# Editing a minibinder against a Dyella TfoX/Sxy regulator

The target is a TfoX/Sxy family transcriptional regulator of competence genes from Dyella.

Target sequence: MSAARQELEDAATHLGLAHELRFKPMFGGLFAYFAERPCAWIDAAGLALKVAPEQQAELLKIEGVTRFVHAEGAQPSRHYLRLPPALTRDTPVFAAWLERSLHAPQKKPARKRRP

Starting binder sequence: QSDAEDLQFLAEYFDDDVLKEFLRNNPRLLIAIVRASPLGRRVIRELMRRFAGDRRMYNHLRRILAAAQ

This is the structural model for those sequences.
Amino acid sequence: MSAARQELEDAATHLGLAHELRFKPMFGGLFAYFAERPCAWIDAAGLALKVAPEQQAELLKIEGVTRFVHAEGAQPSRHYLRLPPALTRDTPVFAAWLERSLHAPQKKPARKRRP
Amino acid sequence: QSDAEDLQFLAEYFDDDVLKEFLRNNPRLLIAIVRASPLGRRVIRELMRRFAGDRRMYNHLRRILAAAQ
């Protein structure tokens, strides 16, 4: 059982939102999504949180936060930041960043996701 | 279940900027998906139509299909 998955569940519980958090295994990792929007990617290296561009600079100042890299040789992600265990284990702090991520504007309309 | 179905899910779920980043950065995965099933090929063709106005992304996806044959 992944520690990062449990830490994300704990953060969602802190926000009263655990019932809306979903996980889908894919591509050798675990895609976490929240109320029909992307939330996080979890793999063997840990958790990468989706963070709106305007909030990334602040989060990147925290020690251990880096840009997610999809695969060897790929460009750093413009959307996902890899969070260190020290941050994800600190439930109130992680929950605060999760909440900020969830309240960011999202461009893709819900109608494109219809069955 | 299948990687092709997972790609289809992500294509509906991601906004265009995030989706293009994923498609650009995972060429080997996409080739494997196309080789593994007819659904994978259909998903890539639909993405080519979706991004027909983005020449670099369209050509990237065309190269994925060519490499997979």

All structures and binding outcomes described here are computed predictions, and none has been measured.

1. What happens when the starting binder, the first template, receives D3G, L7F and F9H? Prediction: The calculation strongly disfavors this variant, so the template stays. In the template's first helix, Asp3 rests against target Phe27, Leu7 grazes the same ring, and Phe9 lies against target Lys24, Met26, Phe31 and Tyr33. The variant cannot be placed reliably on the target. A more polar histidine may suit that largely hydrophobic patch poorly, and glycine may loosen the helix, but the edits' effects cannot be separated.

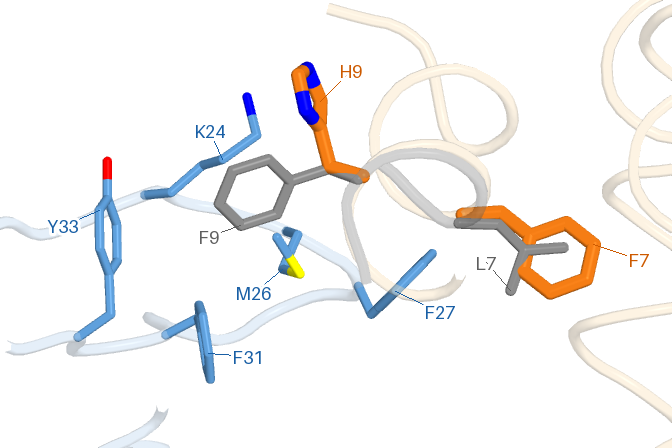
F9H and L7F are overlaid on the template's pose near target Lys24, Met26, Phe27, Phe31 and Tyr33, with old side chains gray, new ones orange and target residues blue. Here and below, any dashes link polar atoms that lie close in one sampled model; the text goes by what most predictions agree on, which may be fewer bonds.

2. How does Y13R, also in the first helix, fare? Prediction: It is strongly disfavored and dropped. Binder Tyr13 contacts target Phe31, Tyr33, Glu36, Arg37 and Pro38 and hydrogen-bonds to the Arg37 backbone. Arginine only brushes this region, and binder Glu21 loses contact with target His79. In this template, arginine seems to give up the ring's packing without gaining a firm interaction in return.

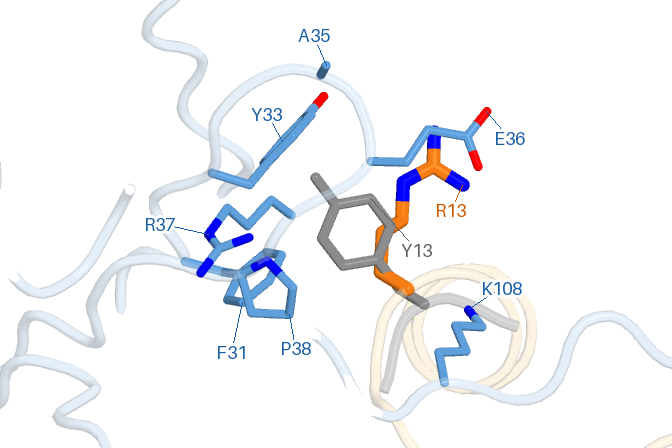
Y13R is shown with target Phe31, Tyr33, Glu36, Arg37 and Pro38.

3. What does F14M do in the loop after the first helix? Prediction: The calculation favors it, and the variant becomes the template. Binder Phe14 touches target Phe31 and Pro38, whereas methionine keeps only Phe31. Nearby, binder Glu12 gains a salt bridge to target Arg114. A flexible side chain may let the loop settle more easily, though the contacts do not clearly explain the gain.

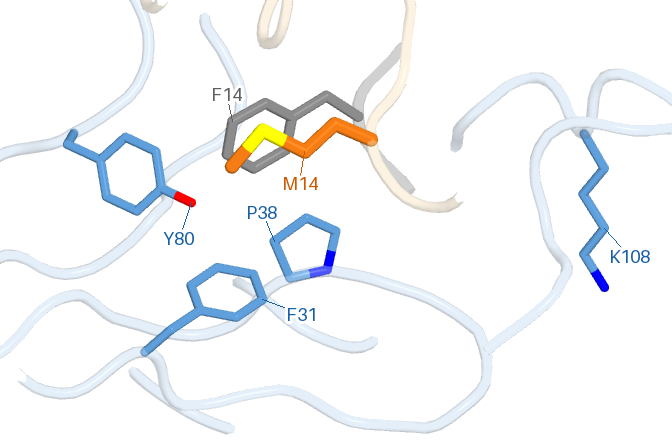
F14M is shown with target Phe31, Pro38, Tyr80 and Lys108.

4. What follows from N25K in the second helix? Prediction: This edit is heavily disfavored and is not kept. Binder Asn25 sits against His70 and Ala74 in a target loop, while the lysine variant has no dependable modelled position. Lysine's length or positive charge may be unwelcome beside that loop.

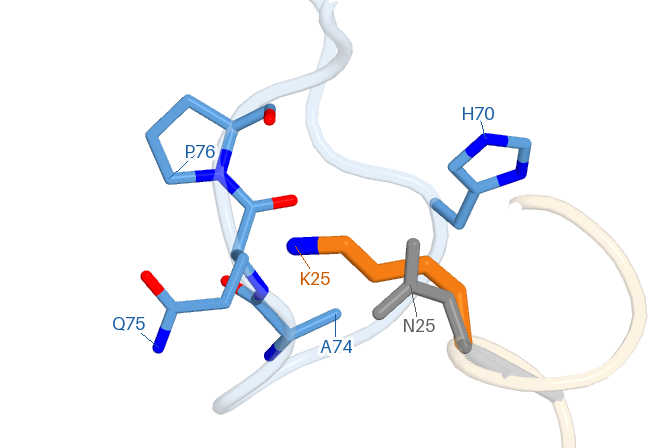
N25K is overlaid on the template's pose beside target His70, Ala74, Gln75 and Pro76.

5. How does the second helix take V18E? Prediction: The variant is favored and becomes the template, now carrying F14M and V18E. Binder Val18 touches only target His79. Glutamate also reaches target Pro38, Lys50 and Tyr80, forming a salt bridge with Lys50 and a hydrogen bond with Tyr80, and binder Leu10 and Phe22 gain contact with target Trp41. Pairing a carboxylate with these partners appears to outweigh the loss of the links from binder Glu12 to target Arg114 and from binder Glu21 to target His70.

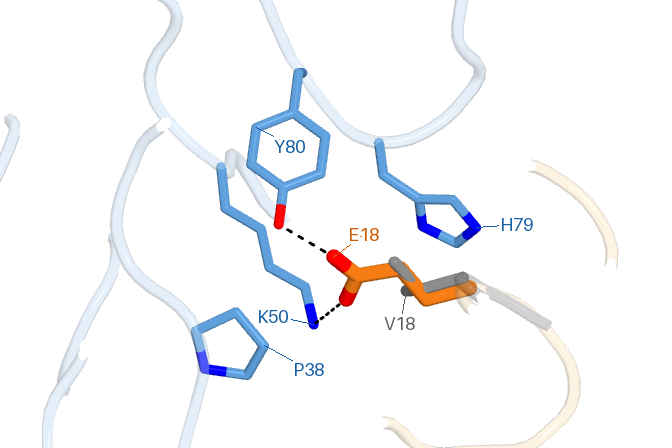
V18E is shown with target Pro38, Lys50, His79 and Tyr80.

6. What about E12D, E18P and R50I together? Prediction: The calculation disfavors the combination by a wide margin, and the template stands. Binder Pro18 touches only target His79, giving up glutamate's bonds to Lys50 and Tyr80. Binder Asp12 and Asp15 gain salt bridges to target Arg114 and Lys50, respectively, and binder Ile50 meets target Arg111 where arginine had no steady partner, but these do not compensate. Losing Glu18 to a residue that can disturb a helix is a plausible cause, though not an isolated one.

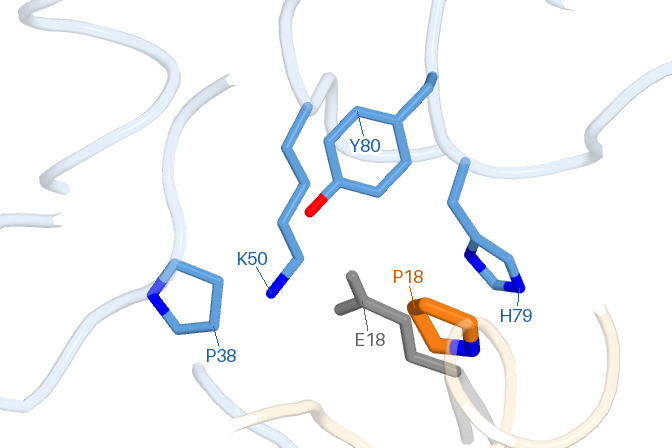
E18P is shown with target Pro38, Lys50, His79 and Tyr80.

7. What is the effect of E21Y in the second helix? Prediction: It is strongly disfavored and set aside. Binder Glu21 lies against target Ser77 and His79, hydrogen-bonding to Ser77 and the Arg78 backbone. Tyrosine instead lies along target His70, Gln75, Pro76 and Ser77 and bonds to the backbones of His70 and Gln75. Meanwhile, binder Leu10 loses target Trp41, and binder Tyr13 loses its bonds to the target backbone at Phe34 and Arg37. The bulky ring may win local contacts at the price of shifting the first helix.

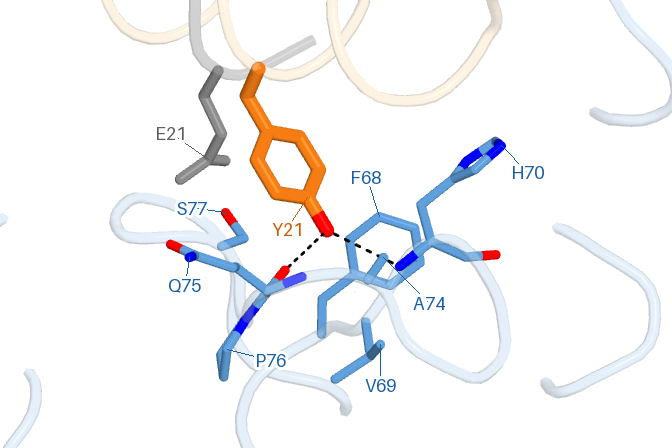
E21Y is shown with target His70, Gln75, Pro76 and Ser77.

8. How do D16W, D17Y and F22W fare in the same helix? Prediction: The calculation is about indifferent, so the template is retained. Binder position 16 has no steady partner before or after. Binder Tyr17 only skims target His79, giving up aspartate's hydrogen bond to it and salt bridge to target Arg78. Binder Trp22 keeps phenylalanine's contacts with target Phe27 and Trp41, and binder Met14 also reaches Trp41. Position 22 seems to have room for a larger ring, although gains and losses could be cancelling.

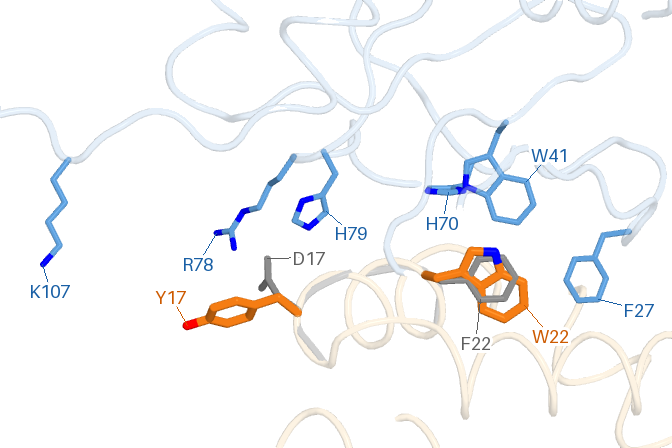
F22W and D17Y are shown with target Phe27, Trp41, Arg78 and His79.

9. What does E12A do in the first helix? Prediction: It is neither favored nor disfavored, and the template stays. Binder Glu12 makes only glancing contact with target Arg111 and Arg114, and alanine has no lasting contact. The negative charge apparently contributes little here, despite the nearby arginines.

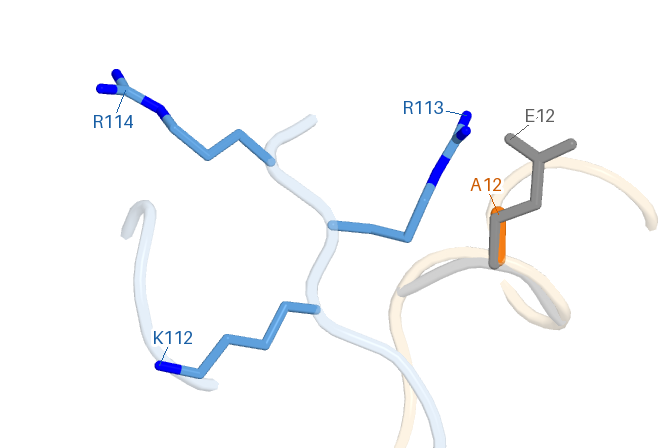
E12A is shown with target Lys112, Arg113 and Arg114.

10. What does E12Y do at the same position? Prediction: The variant comes out about level with the template and is not adopted. Tyrosine rests against target Arg114, which glutamate only grazes, but binder Tyr13 loses its contact with target Phe31 and its bond to the Arg37 backbone. Since small and large side chains both pass, position 12 is probably peripheral.

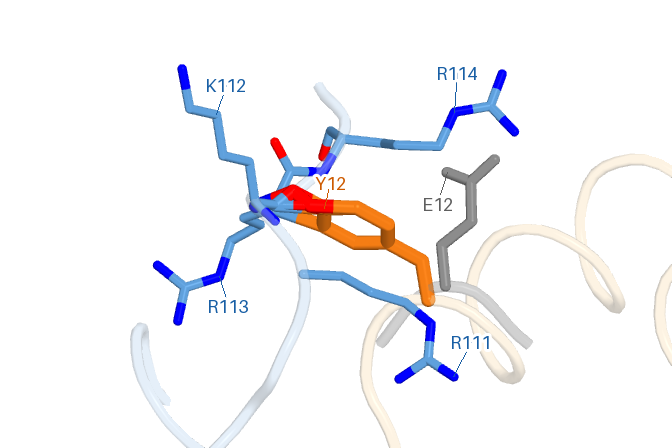
E12Y is shown with target Arg111, Lys112, Arg113 and Arg114.

11. What comes of combining L7S, Y13F and E21I? Prediction: The set is sharply disfavored and discarded. No trustworthy arrangement on the target emerges, so only the old contacts offer clues. Binder Leu7 hardly reaches target Phe27, but binder Tyr13 hydrogen-bonds to the target backbone at Phe34 and Arg37, and binder Glu21 to target Ser77 and the Arg78 backbone. Phenylalanine and isoleucine side chains cannot form such bonds, which may matter, but no single edit can be blamed.

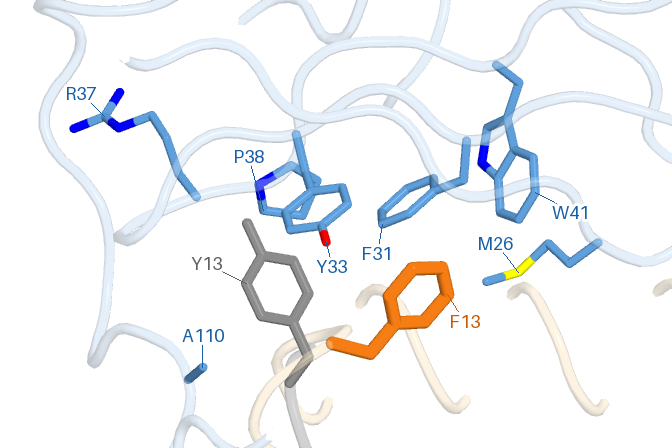
Y13F is overlaid on the template's pose near target Phe31, Tyr33, Arg37 and Pro38.

12. How does the binder respond to Q1E, L7F and E12P? Prediction: The calculation strongly disfavors them, leaving the template in place. Binder Gln1 hydrogen-bonds to target Lys24, while binder Leu7 and Glu12 touch the target only lightly. The variant's placement is too uncertain to read new contacts from. Because position 12 accepts alanine and tyrosine, any harm from proline probably comes from distorting the first helix. L7F also appears in variant 1 and could contribute, but neither variant isolates it.

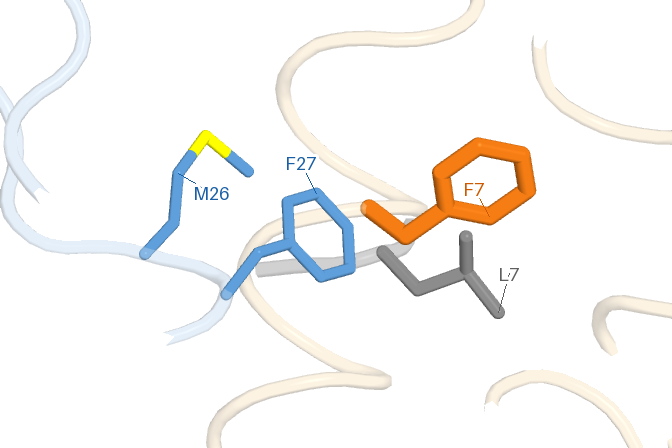
L7F is shown with target Met26 and Phe27.

13. What happens with F9N, L10M and D17E? Prediction: This variant is heavily disfavored and goes no further. Binder Asn9 keeps target Lys24 but loses phenylalanine's contacts with Met26, Phe31 and Tyr33. Binder Met10 keeps target Met26 and Phe27 but loses Phe31 and Trp41. Binder Glu17 lacks aspartate's bonds to target Arg78 and His79, and the salt bridge from binder Asp6 to target Lys24 disappears, as do binder Tyr13's bonds to the target backbone. Reduced hydrophobic packing along the first helix is a likely cause, consistent with variant 1.

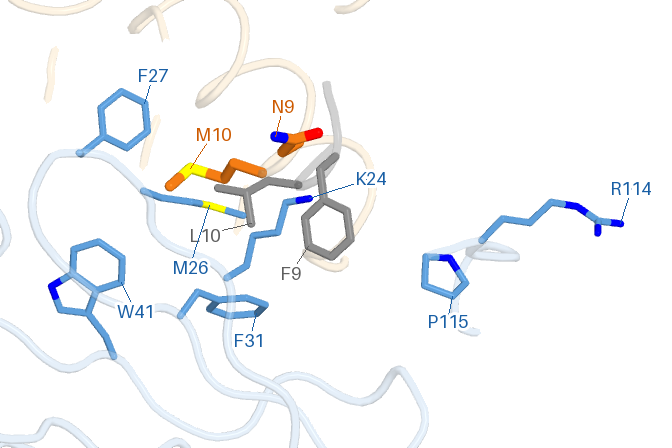
L10M and F9N are shown with target Lys24, Met26, Phe27, Phe31 and Trp41.

14. How does N25Q compare with the template? Prediction: The calculation has no real preference, and Asn25 stays. Glutamine keeps the contacts with target His70 and Ala74 and adds Gln75, hydrogen-bonding to its backbone, with no evident benefit. That this long, neutral side chain is tolerated suggests that lysine's trouble in variant 4 lies more in charge than in length.

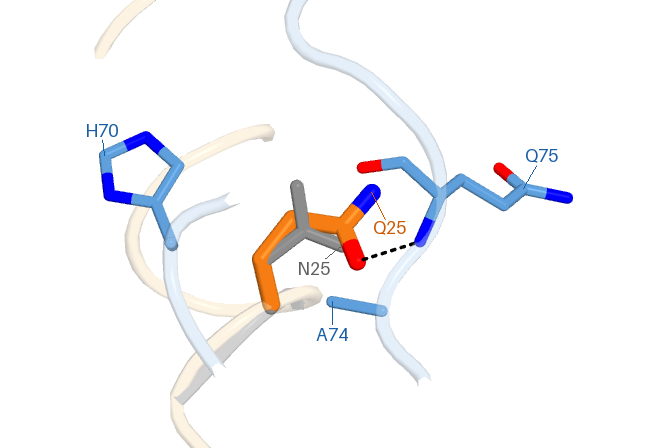
N25Q is shown with target His70, Ala74 and Gln75.

15. What does L29V do in the third helix? Prediction: The outcome is essentially unchanged, and the template keeps leucine. Both side chains touch target Phe27, so a smaller hydrophobic residue seems sufficient. A salt bridge from binder Glu12 to target Arg114 and a contact from binder Arg50 to target Arg111 also appear, without a net gain.

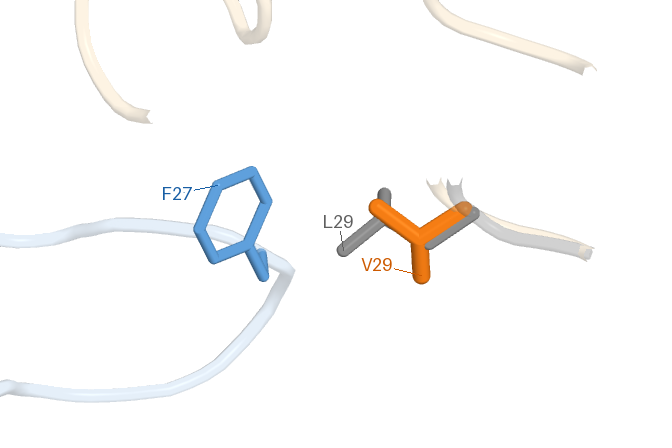
L29V is shown with target Phe27.

16. What results from Q1S, Y13R and N25A together? Prediction: The calculation favors this variant, which becomes the template. Binder Ser1 preserves the hydrogen bond to target Lys24. Binder Arg13 gives up tyrosine's aromatic contacts and bonds to the target backbone, but lies against target Glu36 and Pro38 and forms a salt bridge with Glu36. Binder Ala25 keeps target His70 and loses Ala74, binder Glu21 regains its hydrogen bond to His70, and binder Met14 leaves target Phe31. Y13R alone is strongly disfavored in variant 2, where the salt bridge is absent. The accompanying edits, or the inherited F14M and V18E, may position the arginine differently, but the credit cannot be assigned.

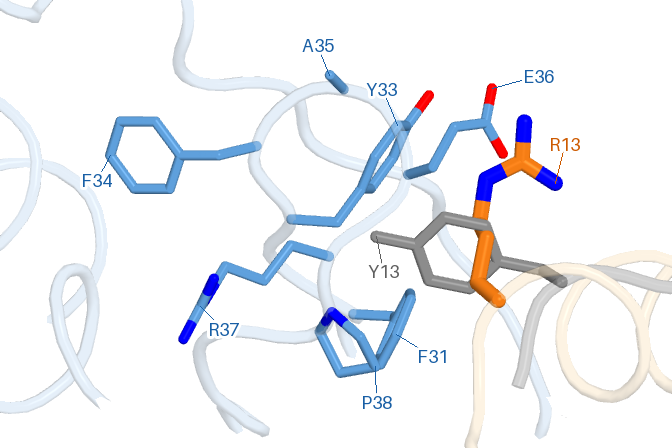
Y13R is shown with target Phe31, Tyr33, Glu36, Arg37 and Pro38.

17. What is the effect of D16E at the start of the second helix? Prediction: It is roughly neutral and is not carried forward. Binder Asp16 hydrogen-bonds to the backbone of target Ala110, whereas glutamate finds no steady partner. That bond seems dispensable.

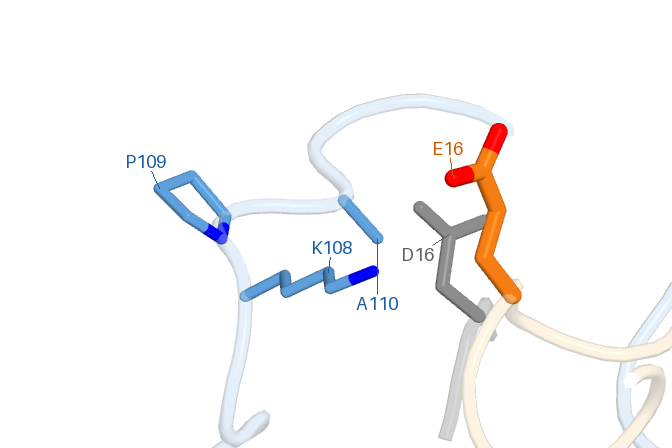
D16E is shown with target Lys108, Pro109 and Ala110.

18. How does L10I fare in the first helix? Prediction: The calculation rates it about even with the template, which keeps Leu10. Isoleucine holds target Met26 and Phe31 but loses leucine's contacts with Phe27 and Trp41. Binder Phe9 also loses target Met26, while binder Met14 picks up Trp41. Neighboring hydrophobic side chains may be able to share the job of covering this patch.

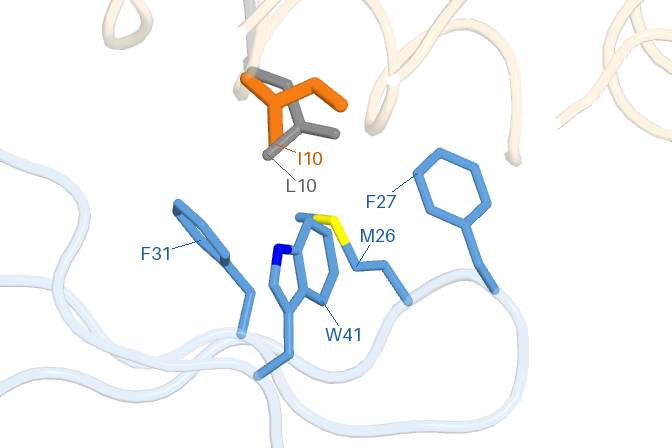
L10I is shown with target Met26, Phe27, Phe31 and Trp41.

The best design overall is variant 16, which carries Q1S, Y13R, F14M, V18E and N25A. The calculation strongly favors it over the starting binder and models its interface with confidence.

Final binder sequence: SSDAEDLQFLAERMDDDELKEFLRANPRLLIAIVRASPLGRRVIRELMRRFAGDRRMYNHLRRILAAAQ

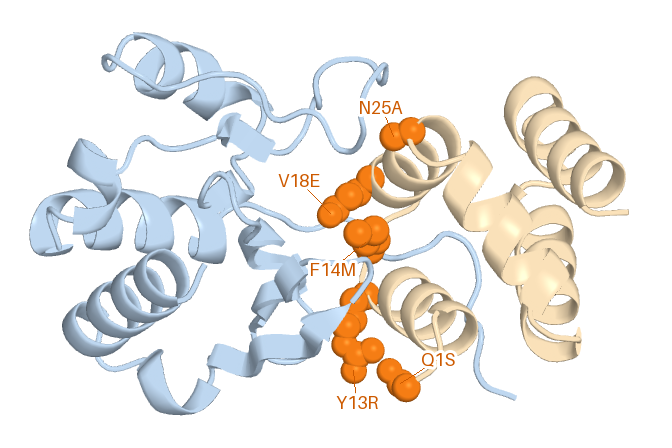
The whole final complex is shown with the target pale blue, the binder pale orange and the side chains that differ from the start as orange spheres.

The predictions favor a binder that covers the target's hydrophobic patch of Met26, Phe27, Phe31, Tyr33 and Trp41. This means phenylalanine at binder position 9, leucine or isoleucine at 10, an aromatic ring at 22, and leucine or valine at 29. In the adjoining binder loop, methionine is favored over phenylalanine at 14.

Around that patch, the predictions favor matched polar partners. The clearest cases are binder Glu18, facing target Lys50 and Tyr80, and binder Glu21, facing target His70, Ser77 and the Arg78 backbone. Binder Asp6 pairs with target Lys24, though no edit tests it. Position 13 depends on context: tyrosine packs well, and arginine appears in a favored variant only where it forms a salt bridge with target Glu36. Position 25 suits a neutral residue, while positions 12 and 16 allow more freedom, and added contacts with the target's basic tail bring no consistent benefit.

The predictions argue against lysine at binder position 25 and tyrosine at 21. Less certainly, because the evidence comes from combined edits, they also argue against polar replacements for Phe9, phenylalanine at 7, and proline at helical positions 12 and 18.